A single tyrosine on the helical face of the target, a lysozyme inhibitor LprI-like N-terminal domain-containing protein from Lysobacter, hydrogen-bonds to both a glutamate and a tyrosine of the starting nanobody. Basic side chains lie near it, while the other end of the site is largely acidic.

Target: MTRPSYDHCLEQTEGVTPAIQECVDTEYEYQDKRLNDAYKALLTKLPQERHDGLREQQRAWIKKRDADCDTGPEPGQGQTLEANACLVDMTAARAGELEAMLAGA

Starting nanobody: DVQLVESGGGLVQPGGSLRLSCAASGRSEGLYGVGWFRQAPGKAREFVVAITRSGYTYDAVSLEGRFTISRDNAKNTVYLQINSLRPEDTAVYYCASSPDKRVPSVEYEEQFKYWGQGTLVTVSS

Folding the sequences together gives this model.
Amino acid sequence: MTRPSYDHCLEQTEGVTPAIQECVDTEYEYQDKRLNDAYKALLTKLPQERHDGLREQQRAWIKKRDADCDTGPEPGQGQTLEANACLVDMTAARAGELEAMLAGA
Amino acid sequence: DVQLVESGGGLVQPGGSLRLSCAASGRSEGLYGVGWFRQAPGKAREFVVAITRSGYTYDAVSLEGRFTISRDNAKNTVYLQINSLRPEDTAVYYCASSPDKRVPSVEYEEQFKYWGQGTLVTVSS
């Protein structure tokens, strides 16, 4: 789930693309850190025989995110913004999935 | 496009230190994440450490904190400080970067699009 501060940032942009992109970039860095913290905690907590499975799940997820959020060649500003927002949404969802796995471990 | 050039490699004694540099030229937006990888002779290339544009760092658990990454955005340069060098640290060290925000799990080299040609570090008595 993305943060309320992300929604507030977007409201303040009044539709100006560079300002929207800054909101998106800020939220991405938060969600990326959140995902990586959960991933590292899982590697620490899970028994070693589960590590290869988790790494393969993460590789598959990265491939899916990259494909789903792909701009294709030579994207315009709108396409780039959509792709970056897609990255935020998918990263936030995955962070939540990893946190749920960590809670059940 | 982004071009990466590593420097600072050389011959050092065990217990010594080295600072490697990775200078970037081209689009500054291609430097969202910068990482260091290394490849010893006959071995697979392995992740060492990475840093995001905002300064969040990721490091390989096995390296015991001996490897520190930093970046100087004004100079478009990333540094790798290697302390307490051991013979097993002998490798070619590669700088790599991602032009986008796709560096969430830092040990996977396929997430890095641009690669330098490498700088050799040799640790010998």
């Amino acid at each position: 789930m993305t943060r309320p501060s992300y929604d507030h940032c977007l409201e303040q942009t009044e539709g100006v693309t560079p300002a929207i992109q800054e909101c998106v970039d800020t939220e991405y860095e938060y969600q990326d850190k959140r995902l990586n913290d959960a991933y590292k905690a899982l590697l620490t907590k899970l028994p070693q025989e589960r590590h290869d499975g988790l790494r393969e799940q993460q590789r598959a997820w990265i491939k899916k995110r990259d494909a789903d959020c792909d701009t294709g060649p030579e994207p315009g500003q709108g396409q780039t913004l959509e792709a970056n927002a897609c990255l935020v949404d998918m990263t936030a969802a995955r962070a939540g999935e990893l946190e749920a796995m960590l809670a059940g471990a | 496009d982004v071009q990466l050039v590593e420097s600072g490699g050389g011959l050092v004694q065990p217990g010594g230190s080295l600072r490697l540099s990775c200078a970037a030229s081209g689009r500054s937006e291609g430097l969202y994440g910068v990482g260091w990888f290394r490849q010893a002779p006959g071995k697979a290339r392995e992740f060492v450490v990475a840093i995001t544009r905002s300064g969040y760092t990721y490091d390989a658990v096995s390296l015991e904190g001996r490897f520190t990454i930093s970046r100087d955005n004004a100079k478009n340069t990333v540094y790798l400080q290697i302390n307490s060098l051991r013979p097993e640290d002998t490798a070619v060290y590669y700088c790599a970067s991602s032009p986008d925000k796709r560096v969430p799990s830092v040990e996977y080299e396929e997430q890095f699009k641009y690669w330098g040609q490498g700088t050799l570090v040799t640790v010998s008595s």

Numbering runs sequentially along each chain, and all edits are to the binder. Structures and outcomes alike are computed rather than measured, so real binding may differ. Each mutant is compared with the parent sequence, the best design so far.

## Mutant 1

Tyr56 to Asn, Arg102 to Pro, Pro104 to Arg and Glu107 to Asp are together computed to be unfavorable. The mutant cannot be placed reliably. Disturbing the salt bridges from binder Arg102 and Glu107 to target Asp66 and Arg55 may contribute, as may relocating a rigid proline within CDR3.

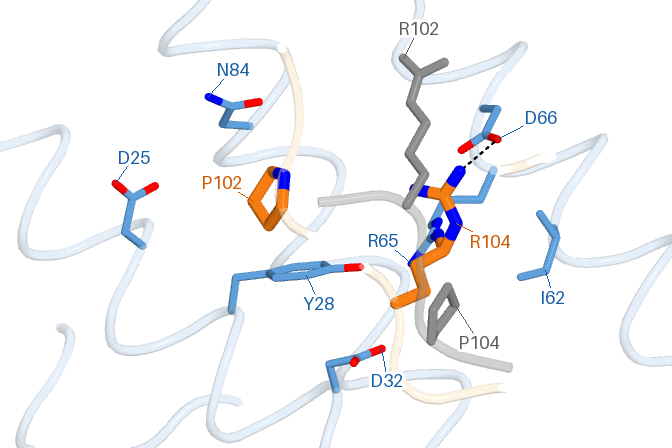
Pro104 to Arg and Arg102 to Pro, old side chains gray and new orange, with target Asp32, Arg65 and Asp66 in blue. Throughout, dashed lines are the polar contacts of just the one model drawn; the description keeps to bonds found in a majority of the models.

## Mutant 2

With Asp59 to Glu and Lys101 to Tyr, predicted affinity holds steady. Binder position 101 trades a salt bridge with target Asp25 for packing against Asn84. A new backbone hydrogen bond from binder Glu59 to target Lys40 may help compensate. The parent sequence stays.

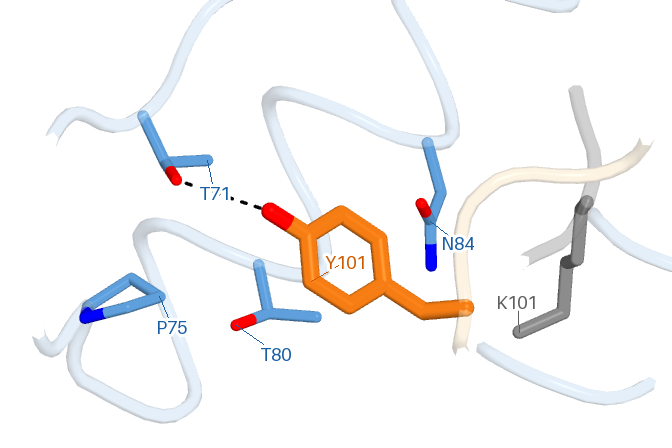
Lys101 to Tyr near target Thr80 and Asn84, with the old binder overlaid on the new pose.

## Mutant 3

Pro104 to Tyr and Tyr108 to Met leave predicted affinity about level and are not kept. Binder position 104 retains its backbone hydrogen bond to target Asn36. The methionine loses the hydrogen bond to target Tyr39 but still covers Arg59 and Ile62, perhaps sufficiently here.

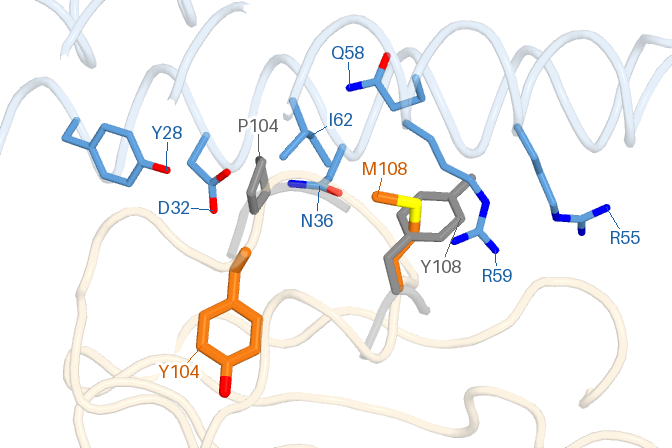
Tyr108 to Met and Pro104 to Tyr, with target Asn36, Arg59 and Ile62.

## Mutant 4

After Arg102 to Ala and Glu107 to Arg, predicted affinity falls sharply. No dependable pose emerges, but chemistry suggests a cause: alanine cannot pair with target Asp66, and the new arginine would face the like charge of target Arg55.

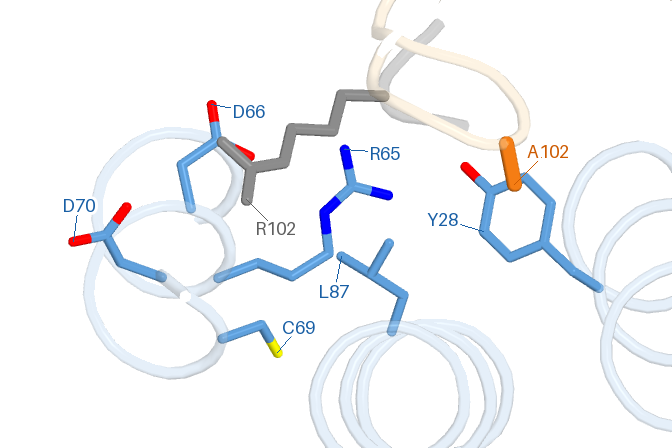
Arg102 to Ala, overlaid on the parent's pose, near target Asp66 and Leu87.

## Mutant 5

Ser54 to Leu and Pro104 to Ser greatly improve the modelled interface, and both enter the parent sequence. The leucine rests against target Thr26 and Glu29, while the serine hydrogen-bonds to target Asp32, as proline's side chain cannot. Binder Arg53 also gains salt bridges to target Glu22 and Glu29. Either edit, or both, could be responsible.

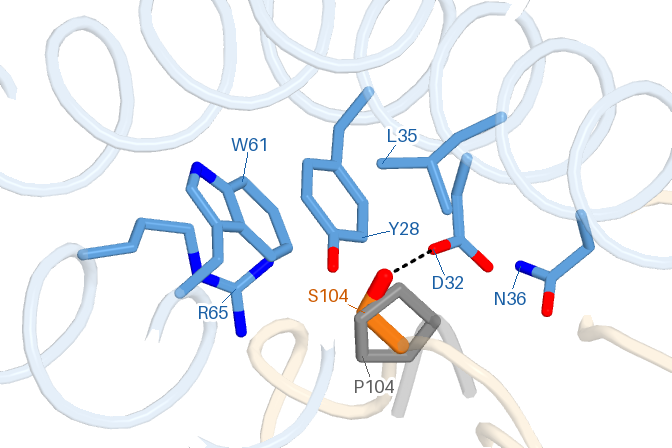
Pro104 to Ser among target Tyr28, Asp32 and Asn36.

## Mutant 6

Carrying Ser105 to Ile and Tyr108 to Phe, the nanobody is predicted to bind more tightly, and both edits are kept. Hydrogen bonds from the old hydroxyls disappear, but the ring still lies against target Arg55, Gln58, Arg59 and Ile62, and the isoleucine adds a backbone hydrogen bond to target Asp32. Nonpolar side chains appear to suit this patch.

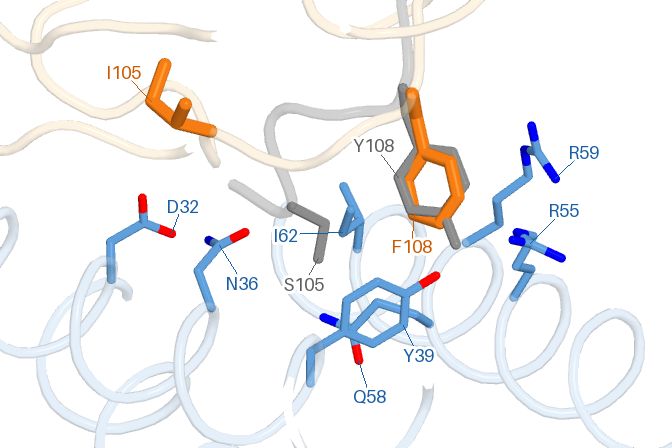
Tyr108 to Phe and Ser105 to Ile, with target Tyr39, Gln58 and Ile62.

## Mutant 7

Gly30 to Asp with Arg102 to Lys is computed to be neutral and is set aside. Binder position 30 makes no lasting contact either way. The arginine, now paired with target Asp25, gives way to a lysine that lacks this bridge but makes backbone hydrogen bonds to target Tyr28 and Arg65, possibly an even exchange.

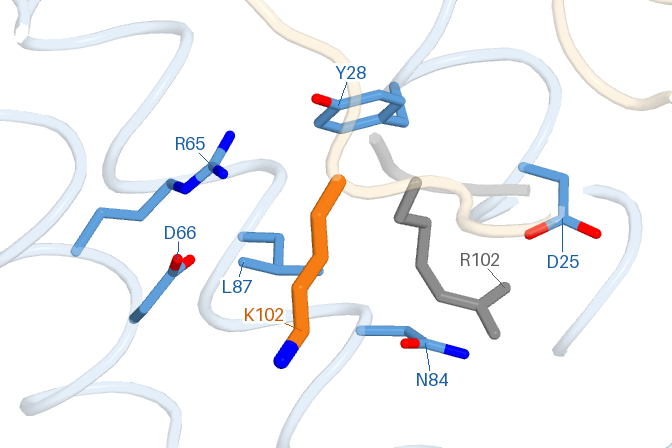
Arg102 to Lys near target Asp25, Tyr28 and Arg65.

## Mutant 8

With Lys101 to Arg and Glu107 to Lys, the modelled interface deteriorates. The arginine preserves the salt bridge to target Asp25. The charge reversal is the likelier cause, since it removes the contacts with target Tyr39 and Arg55.

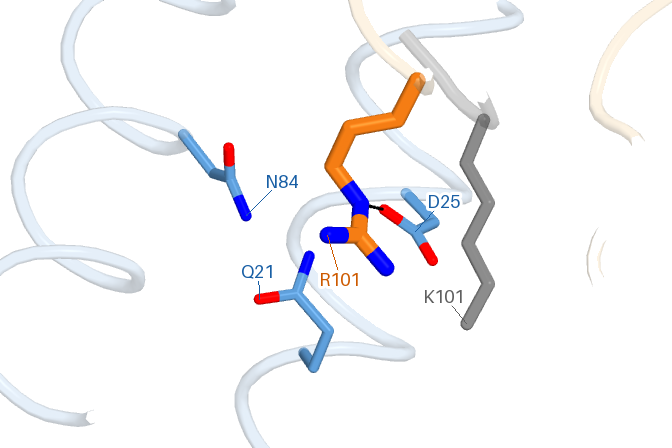
Lys101 to Arg beside target Gln21, Asp25 and Asn84.

## Mutant 9

Arg53 to Tyr, Leu54 to Tyr, Arg102 to His and Glu107 to Gln give a mutant predicted to bind more weakly. Salt bridges to target Glu22, Glu29, Asp25 and Arg55 vanish. Packing persists against target Tyr28, Glu29 and Tyr39, but apparently cannot replace the charge pairing.

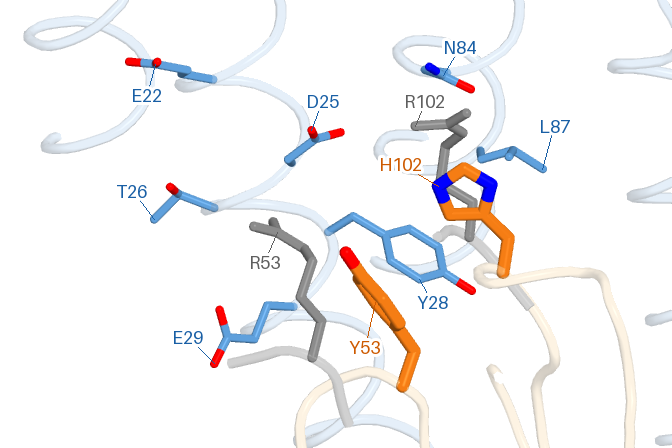
Arg102 to His and Arg53 to Tyr, with target Glu22, Asp25, Tyr28 and Glu29.

## Mutant 10

Arg53 to Ser and Leu54 to Tyr make little difference to predicted affinity, so the parent sequence stands. The bridges to target Glu22 and Glu29 are lost again, perhaps offset by the tyrosine's hydrogen bond to target Asp32. The previous mutant's penalty therefore probably involves binder His102, Gln107 or Tyr53.

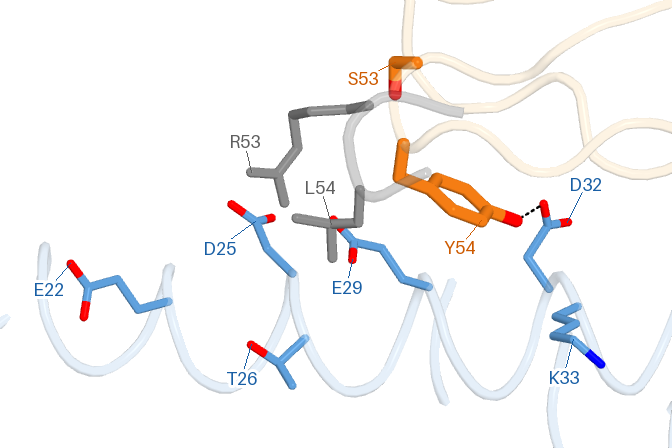
Leu54 to Tyr and Arg53 to Ser near target Glu22, Glu29 and Asp32.

## Mutant 11

Ser28 to Thr, Thr52 to Ala, Val103 to Gly and Val106 to Phe are computed to be favorable, and all are carried forward. Binder Phe106 makes a backbone hydrogen bond to target Asn36, while the other new residues make little or no contact. Unedited binder Tyr32 now settles against target Tyr28 and Glu29 and hydrogen-bonds to Asp32, perhaps because the smaller side chains leave room.

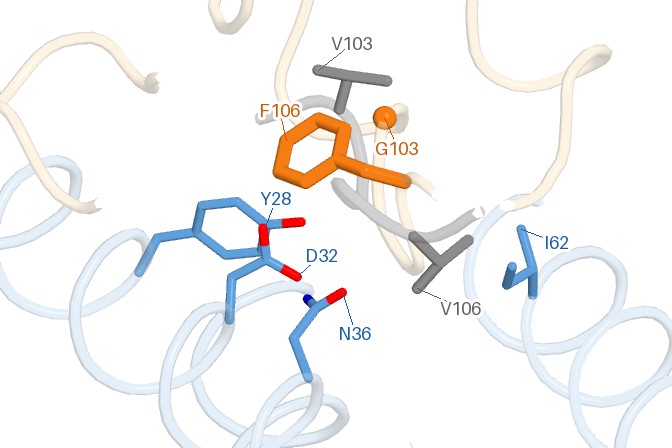
Val103 to Gly and Val106 to Phe, with target Tyr28, Asp32 and Asn36.

## Mutant 12

On combining Tyr32 to Ile, Asp59 to Asn, Arg102 to Ser and Phe108 to Tyr, predicted affinity falls steeply. Binder position 32 loses its hold on target Tyr28, Glu29 and Asp32, and the serine forfeits the arginine's salt bridge, now with target Asp66. These losses probably outweigh the hydrogen bonds regained by binder Tyr108.

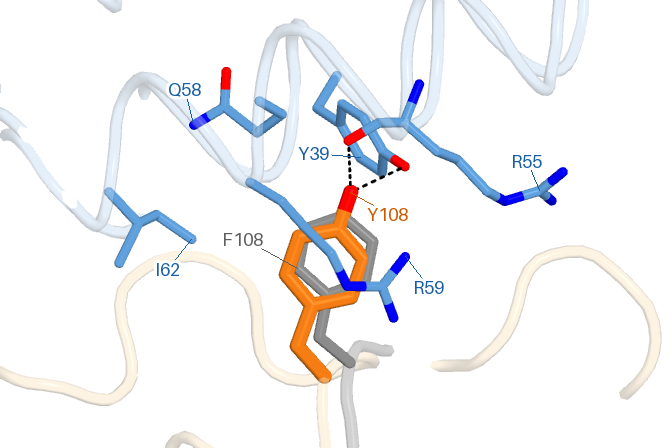
Phe108 to Tyr among target Tyr39, Arg55 and Ile62.

## Mutant 13

Ile105 to Tyr and Glu110 to Asp lower predicted affinity. The aspartate keeps the salt bridge to target Arg59 but no longer packs there. The isoleucine nestles among target Leu35, Tyr39 and Ile62 in the parent sequence; tyrosine loses these contacts and may be too bulky for that space.

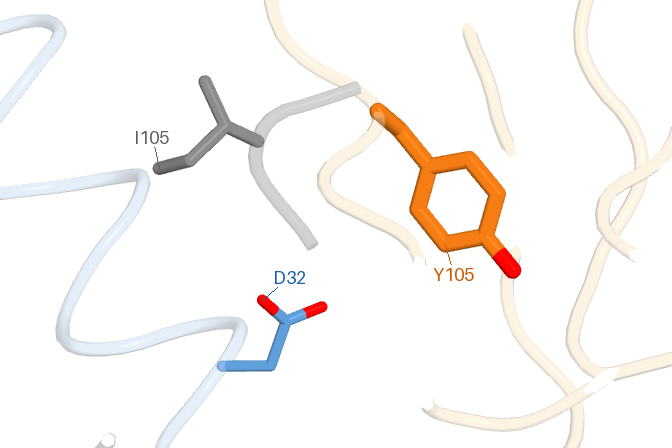
Ile105 to Tyr near target Asp32, with the old binder overlaid on the new pose.

## Mutant 14

With Tyr56 to Phe and Phe106 to Ser, the nanobody is predicted to bind much more weakly. The ring at binder position 56 leaves target Tyr30, and the backbone hydrogen bond from position 106 to target Asn36 disappears. Binder Ile105 also parts from target Leu35 and Tyr39, suggesting that its large neighbor helps position the loop.

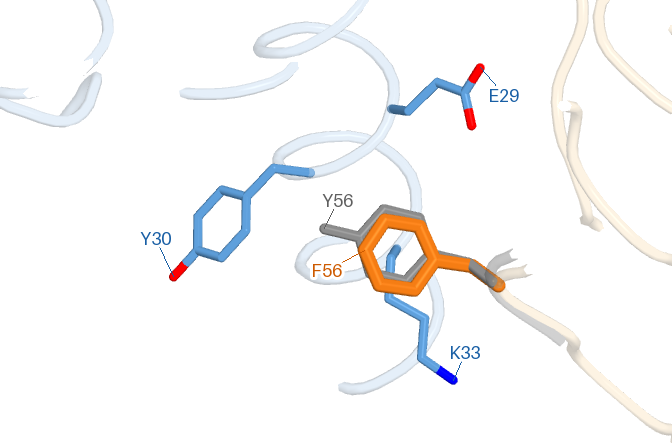
Tyr56 to Phe beside target Glu29, Tyr30 and Lys33.

## Mutant 15

Lys101 to Leu and Gly103 to Glu are computed to be strongly unfavorable. Leucine still touches target Tyr28 but loses the salt bridge to Asp25, while glutamate brings negative charge toward an acidic surface. Mutant 2 tolerates losing this lysine, so the cost may reflect the added acid or the lysine's broader contacts in the present parent sequence.

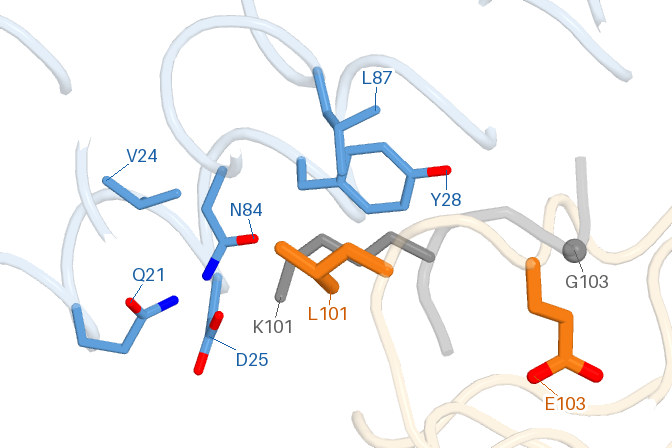
Lys101 to Leu and Gly103 to Glu near target Asp25, Tyr28 and Asn84.

## Mutant 16

Following Tyr58 to Gly and Phe108 to Met, the modelled interface deteriorates markedly. Glycine gives up the ring's packing against target Lys33 and Asn36, and nearby CDR2 contacts slip too. Methionine keeps most of the phenylalanine's contacts and is tolerated in mutant 3, making glycine the likelier cause.

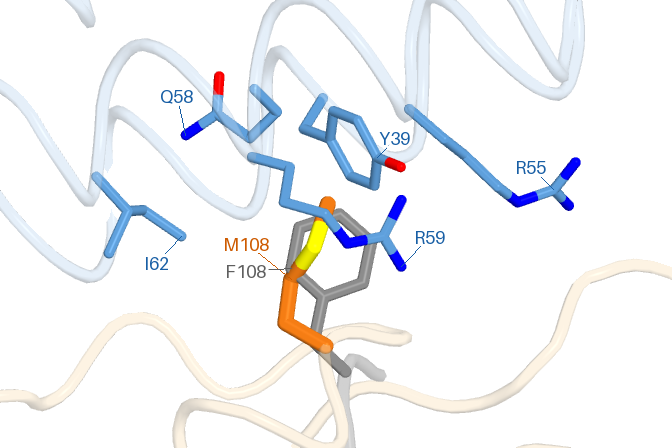
Phe108 to Met among target Arg55, Gln58, Arg59 and Ile62.

## What the target asks of a binder

The best design overall is mutant 11, which also carries the edits of mutants 5 and 6. Its interface is confidently modelled, and it is predicted to bind far more tightly than the starting nanobody.

Final sequence: DVQLVESGGGLVQPGGSLRLSCAASGRTEGLYGVGWFRQAPGKAREFVVAIARLGYTYDAVSLEGRFTISRDNAKNTVYLQINSLRPEDTAVYYCASSPDKRGSIFEFEEQFKYWGQGTLVTVSS

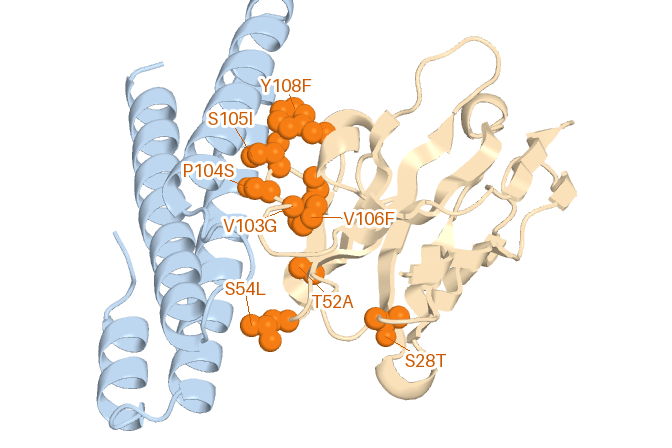
The final complex, with the target pale blue, the binder pale orange and side chains that differ from the start as orange spheres.

Because edits always come in groups, individual preferences are inferences. The predictions favor matched charges in CDR3: binder Lys101 and Arg102 facing target Asp25 and Asp66, and binder Glu107 and Glu110 facing target Arg55 and Arg59. Between them, they favor a branched aliphatic residue at binder position 105, against target Leu35, Tyr39 and Ile62, and a nonpolar ring at binder position 108. Binder Gly103, hydrogen-bonding Ser104 and bulky Phe106 complete the favored loop.

Along the target helix from Thr26 to Asn36, the predictions favor leucine at binder position 54 and tyrosines at 32, 56 and 58. They disfavor stripping away those rings, reversing the charge at 107, making the stretch from 101 to 103 more acidic, crowding position 105 or shrinking position 106.